Q: How does a nanobody hold on to an exposed strand and the loop leading into it, where backbone groups need hydrogen-bond partners and greasy side chains lie beside charged ones? The site belongs to a putative pre-16S rRNA nuclease from Parachlamydiales.

Target: MKTRIIGIDYGMKRIGLAISDETHLIASAIETFEASKKMEETVAALVKRLEEHQKEKGYELKEIVVGFPLKMNGKAGFISDEVTLFAETLSKALSIPIIKWDERLTSVQAERAMMEGSYNRKKRTKKLDQISAVIILQNYLDSKNLII

Starting nanobody: QVQLVESGGGLVQAGGSLRLSCAASGRTFSIKSMGWFRQAPGKEREFVAAITLSDGSTYYADSVKGRFTISRDNAKNTVYLQMNSLKPEDTAVYYCAAVEENLINLDRPKLYDYWGQGTQVTVSS

Structure prediction before any mutation:
């Protein structure tokens, strides 16, 4: 069975999902997943969706990369506590590696990508979540595939 | 590539303390987290504590919270487990482990890349 890696951009209302190719080199968007009010419900529904996606696309999930929005001084903020709870809850539901990725500069990259396209700020939230997830995952993949 | 050597085990009376050390050598620059596991005879290997080397974050099993403290000395590539208020149920072989990924699920022994040989801790009643 071929394996793929998933990247997650967690938000309390919306969760961006990205996926690698089978060679673990290129990240692309999957979807934006809607969060529930309760973390346990959100994680259970997400795990079910990931199982369905594996069946639909014919792969095994190798690992999951979760972006952590740390402040520039490296200290956790308010949203970091929610991402921490998400990742811990997810890690209890799955036996595969759950990997933390520092995304202090990811929002800047996502904004630059969106600025290159003309845009309606009010209607771009789902695409921004997906772009952020792709950037998180692509940065992780690049960090593992630099061979020099 | 990475070798882990534990030390500091021994025999101690209940209520006593021990400090375990784990020295890492080799290509230690690739290590992102280190942890302690333990195994009593006939039981599965059990998570005790872990530390993320980049930011010093620490994690503990419920059975040891408040009694055990994991810490590090980056200059010496050494991780410590201070064990206080020891109980007979803490009797086990204690293993140091290391992983090259910045894992969130640090309590899963199968996800660790490197293991030490273990050091015996025996707590008498």
């Amino acid at each position: 069975m071929k394996t793929r890696i998933i990247g997650i951009d967690y938000g309390m209302k919306r969760i961006g999902l990205a996926i690698s190719d089978e060679t673990h080199l290129i990240a692309s968007a999957i979807e934006t997943f809607e969060a529930s009010k309760k973390m346990e419900e959100t994680v259970a529904a997400l795990v079910k969706r990931l199982e369905e996606h594996q069946k639909e696309k014919g792969y095994e999930l190798k690992e999951i990369v979760v972006g952590f929005p740390l402040k520039m001084n490296g200290k956790a903020g308010f949203i970091s506590d929610e991402v921490t709870l998400f990742a811990e809850t997810l890690s209890k539901a799955l036996s595969i590696p759950i990997i933390k990725w520092d995304e202090r500069l990811t929002s800047v990259q996502a904004e630059r990508a969106m600025m290159e396209g003309s845009y309606n700020r009010k209607k771009r939230t789902k695409k921004l979540d997906q772009i952020s997830a792709v950037i998180i995952l692509q940065n992780y993949l690049d960090s593992k595939n630099l061979i020099i | 590539q990475v070798q882990l050597v534990e030390s500091g085990g021994g025999l101690v009376q209940a209520g006593g303390s021990l400090r375990l050390s784990c020295a890492a050598s080799g290509r230690t620059f690739s290590i992102k987290s280190m942890g302690w596991f333990r195994q009593a005879p006939g039981k599965e290997r059990e998570f005790v504590a872990a530390i993320t080397l980049s930011d010093g974050s620490t994690y503990y099993a419920d059975s040891v919270k408040g009694r055990f403290t994991i810490s590090r000395d980056n200059a010496k590539n050494t991780v410590y487990l201070q064990m206080n208020s020891l109980k007979p149920e803490d009797t086990a072989v204690y293993y140091c482990a290391a992983v090259e990924e910045n894992l969130i699920n640090l309590d899963r022994p199968k996800l660790y890349d490197y293991w030490g040989q273990g050091t015996q801790v025996t707590v008498s009643s």

A: It starts by laying CDR3 along target residues 96 to 100, beside a helix. All the structures and binding effects here are computed, not measured. Numbering is sequential along each chain, with no antibody scheme. Substitutions are always in the binder, and the residues they touch are the target's. Each variant is built on and compared with the reference, the best design so far.

Q: Binder Asn102 rests against target Lys100, and their backbones hydrogen-bond. Could N102Q cost the binder some grip?

A: Yes, the predicted grip loosens greatly, and no reliable pose emerges. Glutamine keeps the amide but adds a methylene, so the extra reach may fit poorly beside the paired backbones.

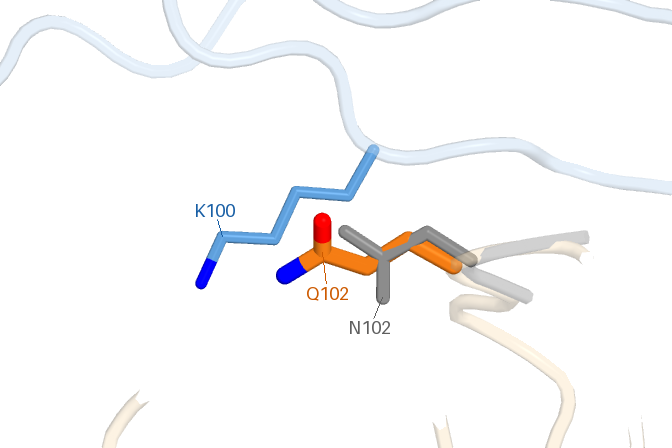
N102Q near target Lys100, with the old side chain gray, the new one orange and target residues blue. These views use one predicted model apiece and draw its polar contacts as dashes; the text counts only contacts that most of the models share.

Q: Asp55 in CDR2 has no steady contact, while Asn105 touches Ser91 and Ile98 and hydrogen-bonds to the backbone of Ile96 and Ile98. Is the D55Q, N105W variant stronger or weaker?

A: Much weaker in prediction, without a dependable pose. Tryptophan is bulky and cannot reproduce an amide's hydrogen bonds, a plausible cause, though the substitutions are not separated.

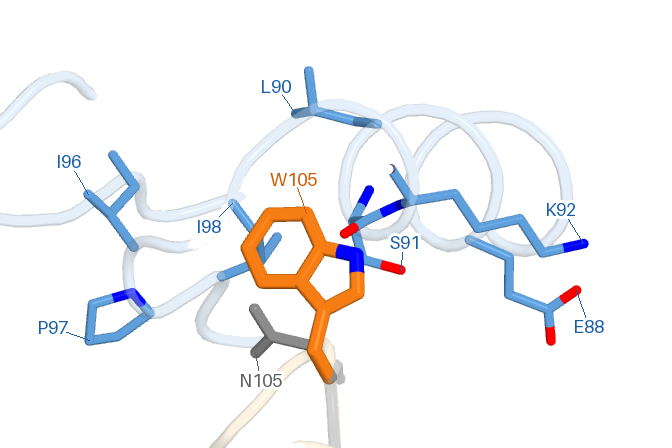
N105W overlaid on the reference pose, near target Ser91, Ile96 and Ile98.

Q: Leu111 lies against Ile96 and Pro97. In deciding what to keep, should we expect L111F to bind worse?

A: No, it should bind better, and it becomes the reference. Phe111 has the same partners, and its broad ring probably covers this nonpolar patch more fully.

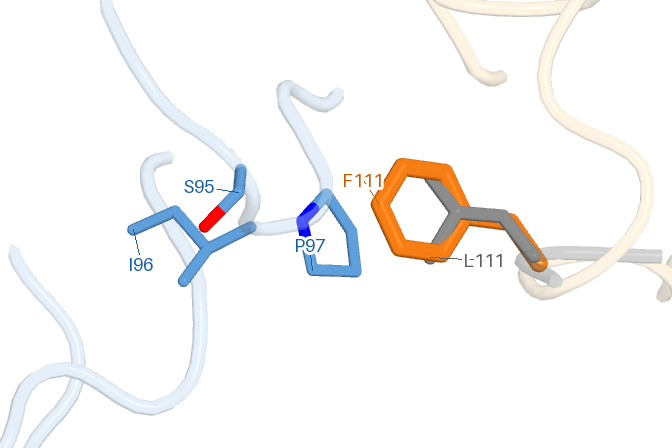
L111F beside target Ser95, Ile96 and Pro97.

Q: Glu101 now touches Ile99, hydrogen-bonds to Tyr140 and forms a salt bridge with Lys144. Claim: E101V and the reference bind about equally. True or false?

A: True, as predicted, so the reference stays. Valine gives up both polar interactions but nestles against Ile99 and Tyr140. Nonpolar contact may make up for a salt bridge that water already weakens.

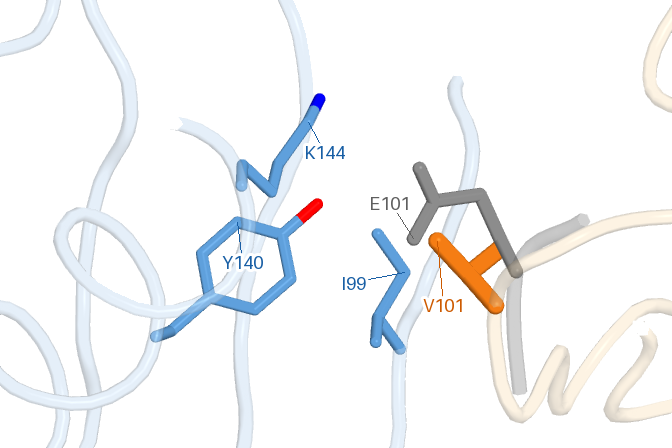
E101V with target Ile99, Tyr140 and Lys144.

Q: E101D shortens that acid, and N102T replaces the asparagine on Lys100. How would you characterise their impact on the bound state?

A: Its computed stability is about unaltered, and neither is kept. Asp101 retains glutamate's partners but approaches the like-charged Glu63. Thr102 preserves the backbone bond and contact with Lys100, and Phe111 also reaches Ser95. These compact replacements seem to do much the same jobs.

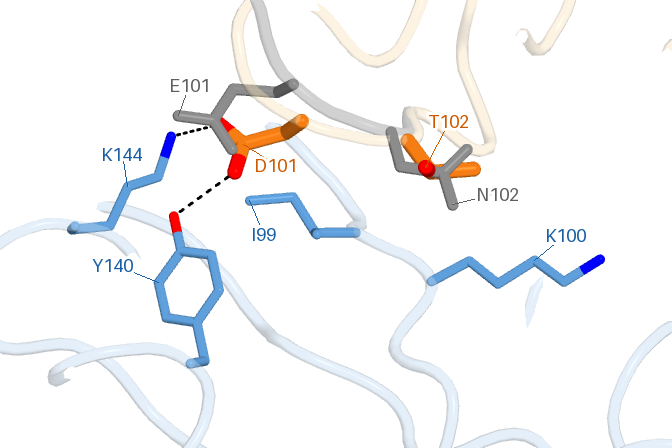
E101D and N102T among target Ile99, Lys100, Tyr140 and Lys144.

Q: Ile104 sits among Phe68, Ala87, Glu88, Ile98 and Lys100, bonding backbone to backbone with Ile98. With I104V, plus E101V removing the bridge to Lys144, is binding tightened or loosened?

A: Greatly loosened, by the look of the prediction, with no trustworthy pose. E101V alone was tolerated, so either the smaller residue at 104 or the combination appears costly here.

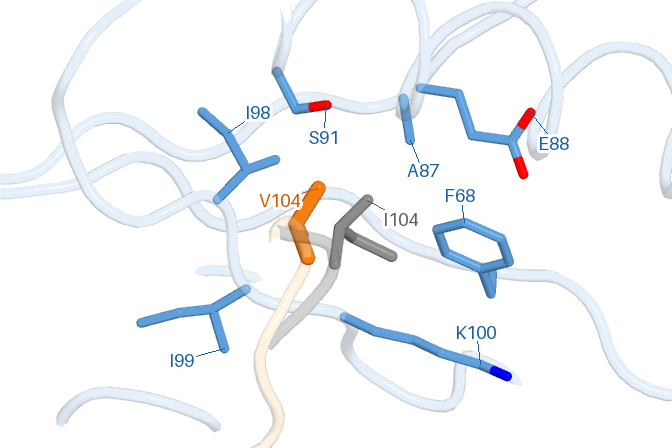
I104V overlaid on the reference pose, near target Phe68, Ala87 and Ile98.

Q: In this reference, Asp55 forms a salt bridge with Lys100, as Glu101 does with Lys144. Could D55L with E101K cost some grip?

A: No, the modelled grip stays about as before, and the reference stands. Leu55 has no steady partner, and Lys101 touches only Ile99. Both bridges therefore look dispensable in this setting.

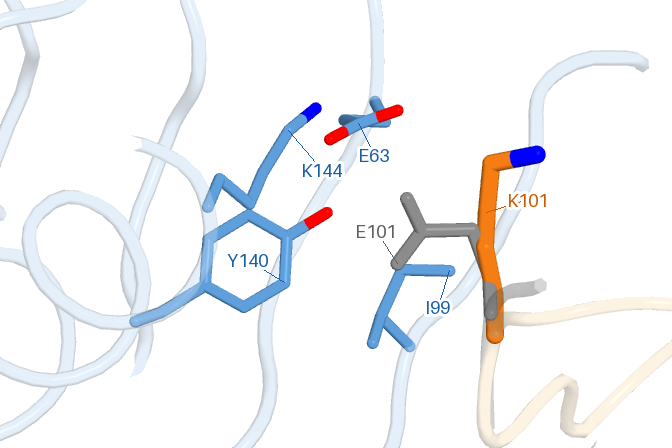
E101K with target Glu63, Ile99, Tyr140 and Lys144.

Q: Take D55R, L103V, N105I and R108H together. Asp55 pairs with Lys100, Leu103 touches Pro97, and Asn105 and Arg108 hydrogen-bond to target backbone, the arginine at Ser91. Stronger or weaker?

A: Far weaker in prediction, and no convincing pose forms. Isoleucine has no hydrogen-bonding side chain, histidine lacks arginine's reach, and Arg55 could repel Lys100. Any of these might contribute.

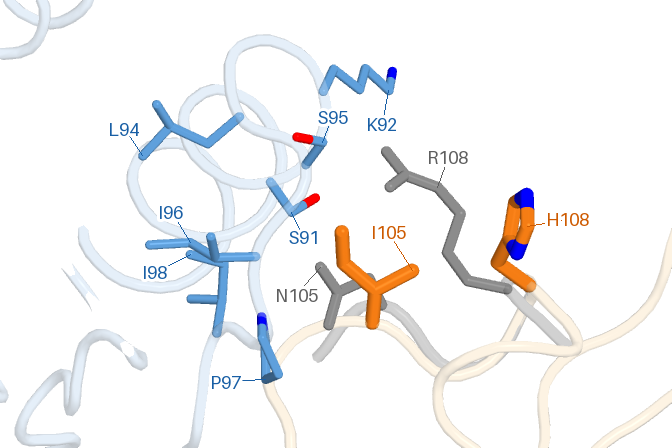
N105I and R108H overlaid on the reference pose, near target Ser91, Ile96 and Ile98.

Q: D55S and N102A replace two residues that meet Lys100. Should this variant bind worse?

A: Yes, it is expected to bind worse than the reference. Ser55 makes no steady contact, and Ala102 keeps the backbone bond but no longer rests on the lysine. Since losing the Asp55 bridge was tolerated earlier, alanine's small size is the likelier cause.

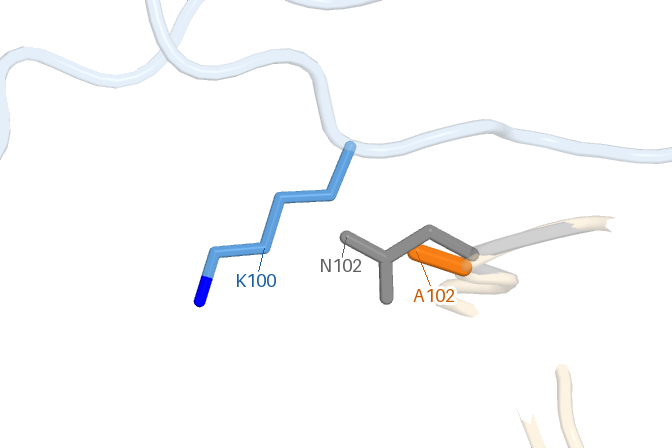
N102A beside target Lys100.

Q: Phe111 covers Ile96 and Pro97. Claim: F111P binds about as well as the reference. True or false?

A: False; predicted binding is far worse, with no reliable pose. Proline offers much less surface and constrains the backbone, so it may both uncover the patch and distort CDR3.

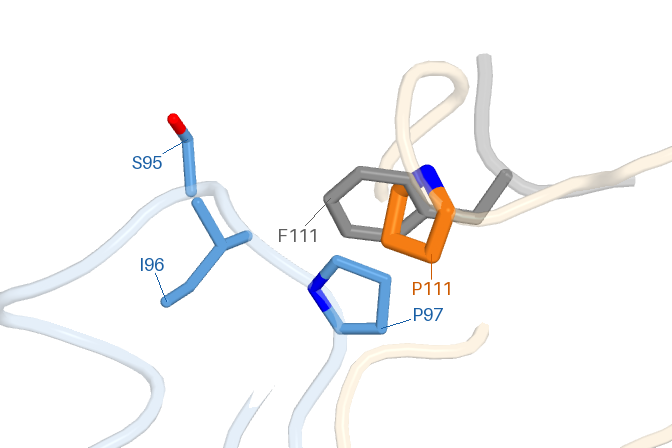
F111P near target Ser95, Ile96 and Pro97.

Q: How do N102S, L103P, N105L and R108Y together affect the bound state? The original residues line the target from Lys100 past Pro97 to Ser91.

A: It is predicted to be strongly destabilised, leaving no credible pose. Proline could disturb the backbone pairing on either side, and leucine removes the amide at 105, but four simultaneous changes prevent singling one out.

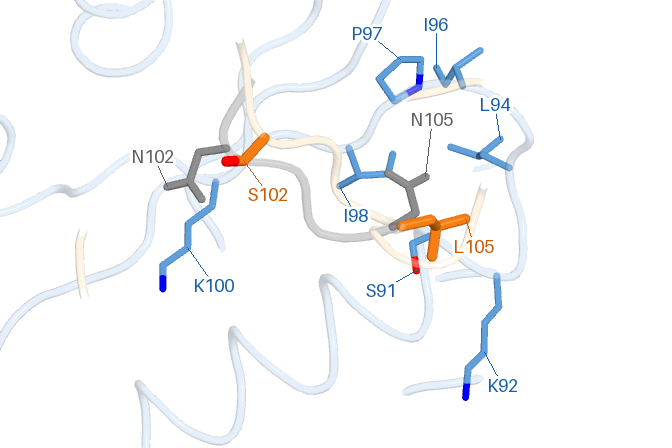
N102S and N105L overlaid on the reference pose, near target Ser91, Ile98 and Lys100.

Q: Leu103 touches Pro97, and Ile104 fits between the target's helix and strand. With L103T and I104L, is binding tightened or loosened?

A: Sharply loosened in the model, which finds no dependable pose. Threonine is more polar, and leucine branches farther from the backbone than isoleucine. Shape may matter at 104, although this pair cannot establish that.

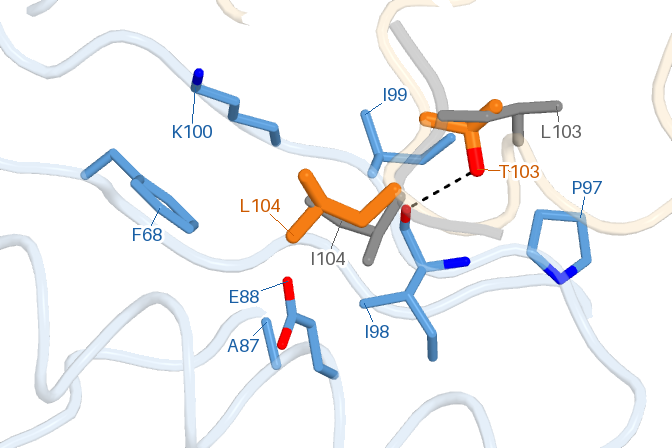
I104L and L103T near target Phe68, Ala87, Pro97 and Ile98.

Q: Thr52 in CDR2 has no steady contact, and Ile104 reaches as far as Phe68. Could T52E with I104V cost some grip?

A: No, the predicted grip tightens, making this the reference. Glu52 forms a salt bridge with Lys100, while Asp55 loses its own. Val104 lets go of Phe68 but keeps its other partners and the backbone bond. The new acid may be better placed than Asp55, though neither substitution is tested alone.

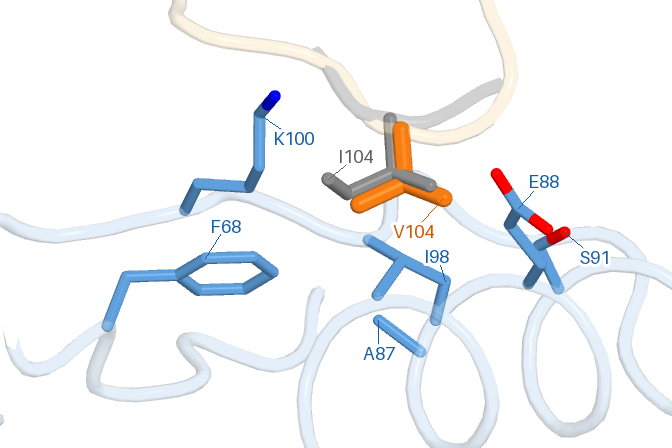
I104V among target Phe68, Ala87, Glu88, Ile98 and Lys100.

Q: Here Glu101 touches Ile99 and pairs with Lys144. Is E101V on this background stronger or weaker?

A: Much weaker by prediction, with no trustworthy pose, although it was neutral before. This echoes the earlier pairing of Val101 with Val104 and suggests that the effect depends on the surrounding sequence. The contacts do not explain why.

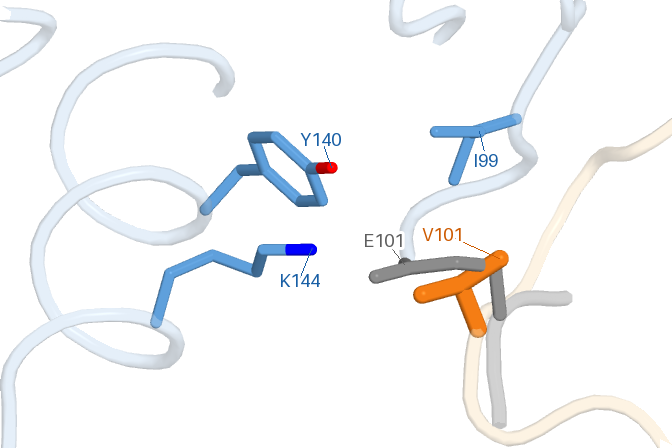
E101V overlaid on the reference pose, near target Ile99, Tyr140 and Lys144.

Q: Phe111 still sits on Ile96 and Pro97. Should F111M bind worse?

A: Yes, the prediction puts it below the reference. Methionine reaches both residues, but binder Leu103 loses touch with Pro97, and binder Asn105 with Ser91. A rigid ring may steady the loop better than a flexible chain.

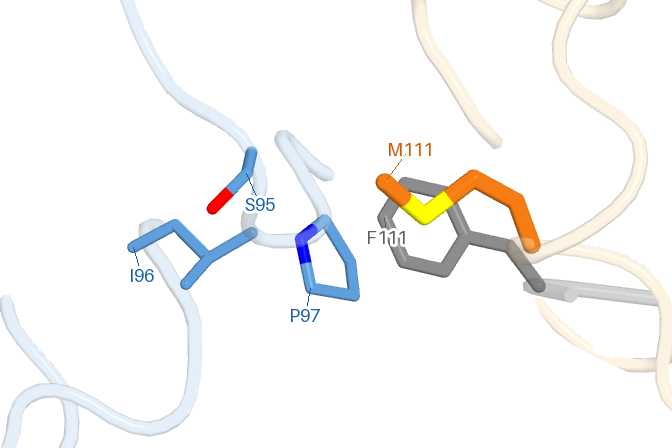
F111M beside target Ser95, Ile96 and Pro97.

Q: Consider R27I, I31L, E52D and E101V. Arg27 and Ile31 in CDR1 have no steady contacts, while Glu52 pairs with Lys100 and Glu101 with Lys144. Claim: this variant and the reference bind about equally. True or false?

A: False; it is predicted to bind better and becomes the reference. Asp52 keeps the bridge, Val101 lies against Ile99 and Tyr140, and Leu103 leaves Pro97. The CDR1 residues still have no steady partners. The other substitutions apparently make both valines workable together, but the contacts do not reveal how.

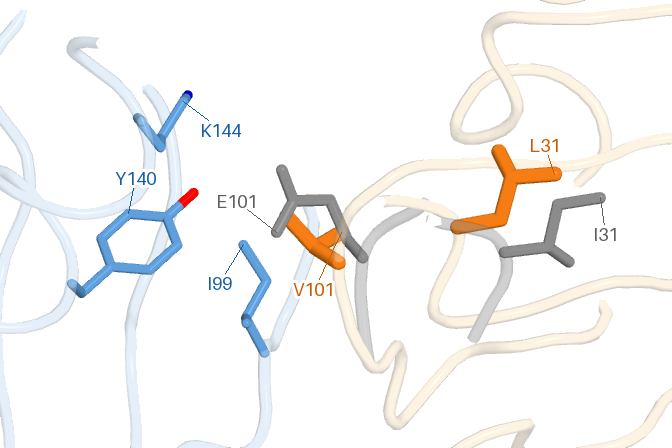
E101V and I31L, with target Ile99, Tyr140 and Lys144.

Q: What do S54T, Y59L, N102P and N105S do to the bound state? Ser54 has no steady contact, Tyr59 grazes Lys100, Asn102 bonds to that lysine's backbone, and Asn105 to the backbone of Ile96 and Ile98.

A: It is destabilised in prediction, so the reference stays. Thr54 and Leu59 lack steady contacts. Pro102 keeps the backbone bond and touches Ile99 and Lys100, while Ser105 hydrogen-bonds only to Ser91. Elsewhere, binder Asp55 regains Lys100, Arg108 bonds to the Leu94 backbone, and Lys110 touches Ser95. Losing the bonds of Asn105 may outweigh those gains, though that substitution is not isolated.

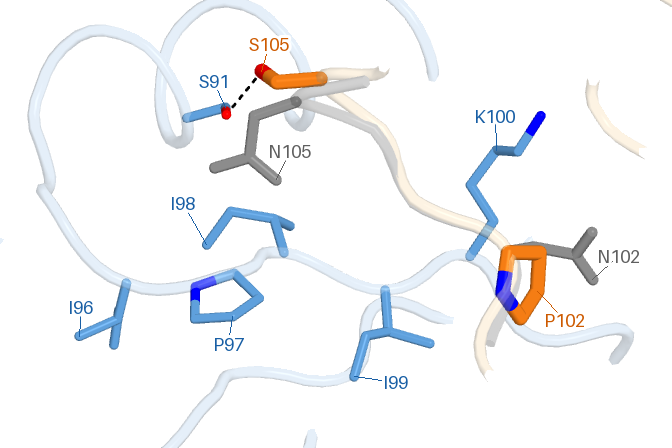
N102P and N105S along target Ser91, Ile96, Ile98, Ile99 and Lys100.

Q: Which design is best overall?

A: The one carrying R27I, I31L, T52D, E101V, I104V and L111F. It is predicted to bind far better than the start, with moderate confidence in its interface.

Final nanobody: QVQLVESGGGLVQAGGSLRLSCAASGITFSLKSMGWFRQAPGKEREFVAAIDLSDGSTYYADSVKGRFTISRDNAKNTVYLQMNSLKPEDTAVYYCAAVEVNLVNLDRPKFYDYWGQGTQVTVSS

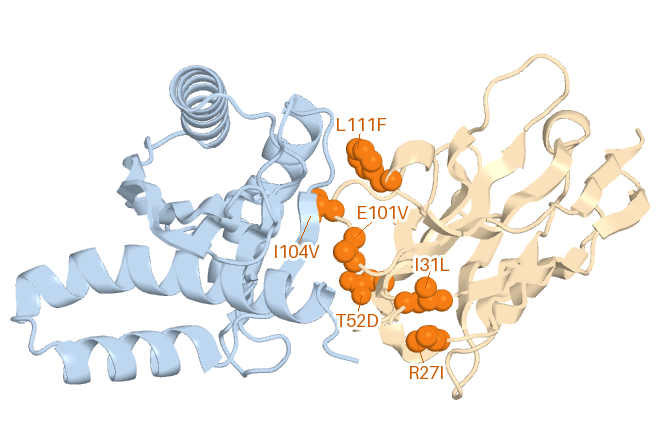
The final complex, with the target pale blue, the binder pale orange and side chains that differ from the start as orange spheres.

Q: What does this target want from a binder?

A: The predictions favor a CDR3 whose backbone pairs with target Lys100 and Ile98 through positions 102 and 104. Position 102 suits a compact side chain that still touches the lysine, such as asparagine or threonine, and 104 suits isoleucine or, in the right setting, valine. Asn105 and Arg108 supply hydrogen bonds to target backbone. Every variant replacing either did worse in prediction, though always with other changes.

They also favor phenylalanine at 111 over target Ile96 and Pro97, and an acid at 52 facing Lys100. Position 101 accepts varied side chains against Ile99, but valine there depends on the rest of the sequence. They argue against glutamine at 102, proline or methionine at 111, and giving up the amide at 105.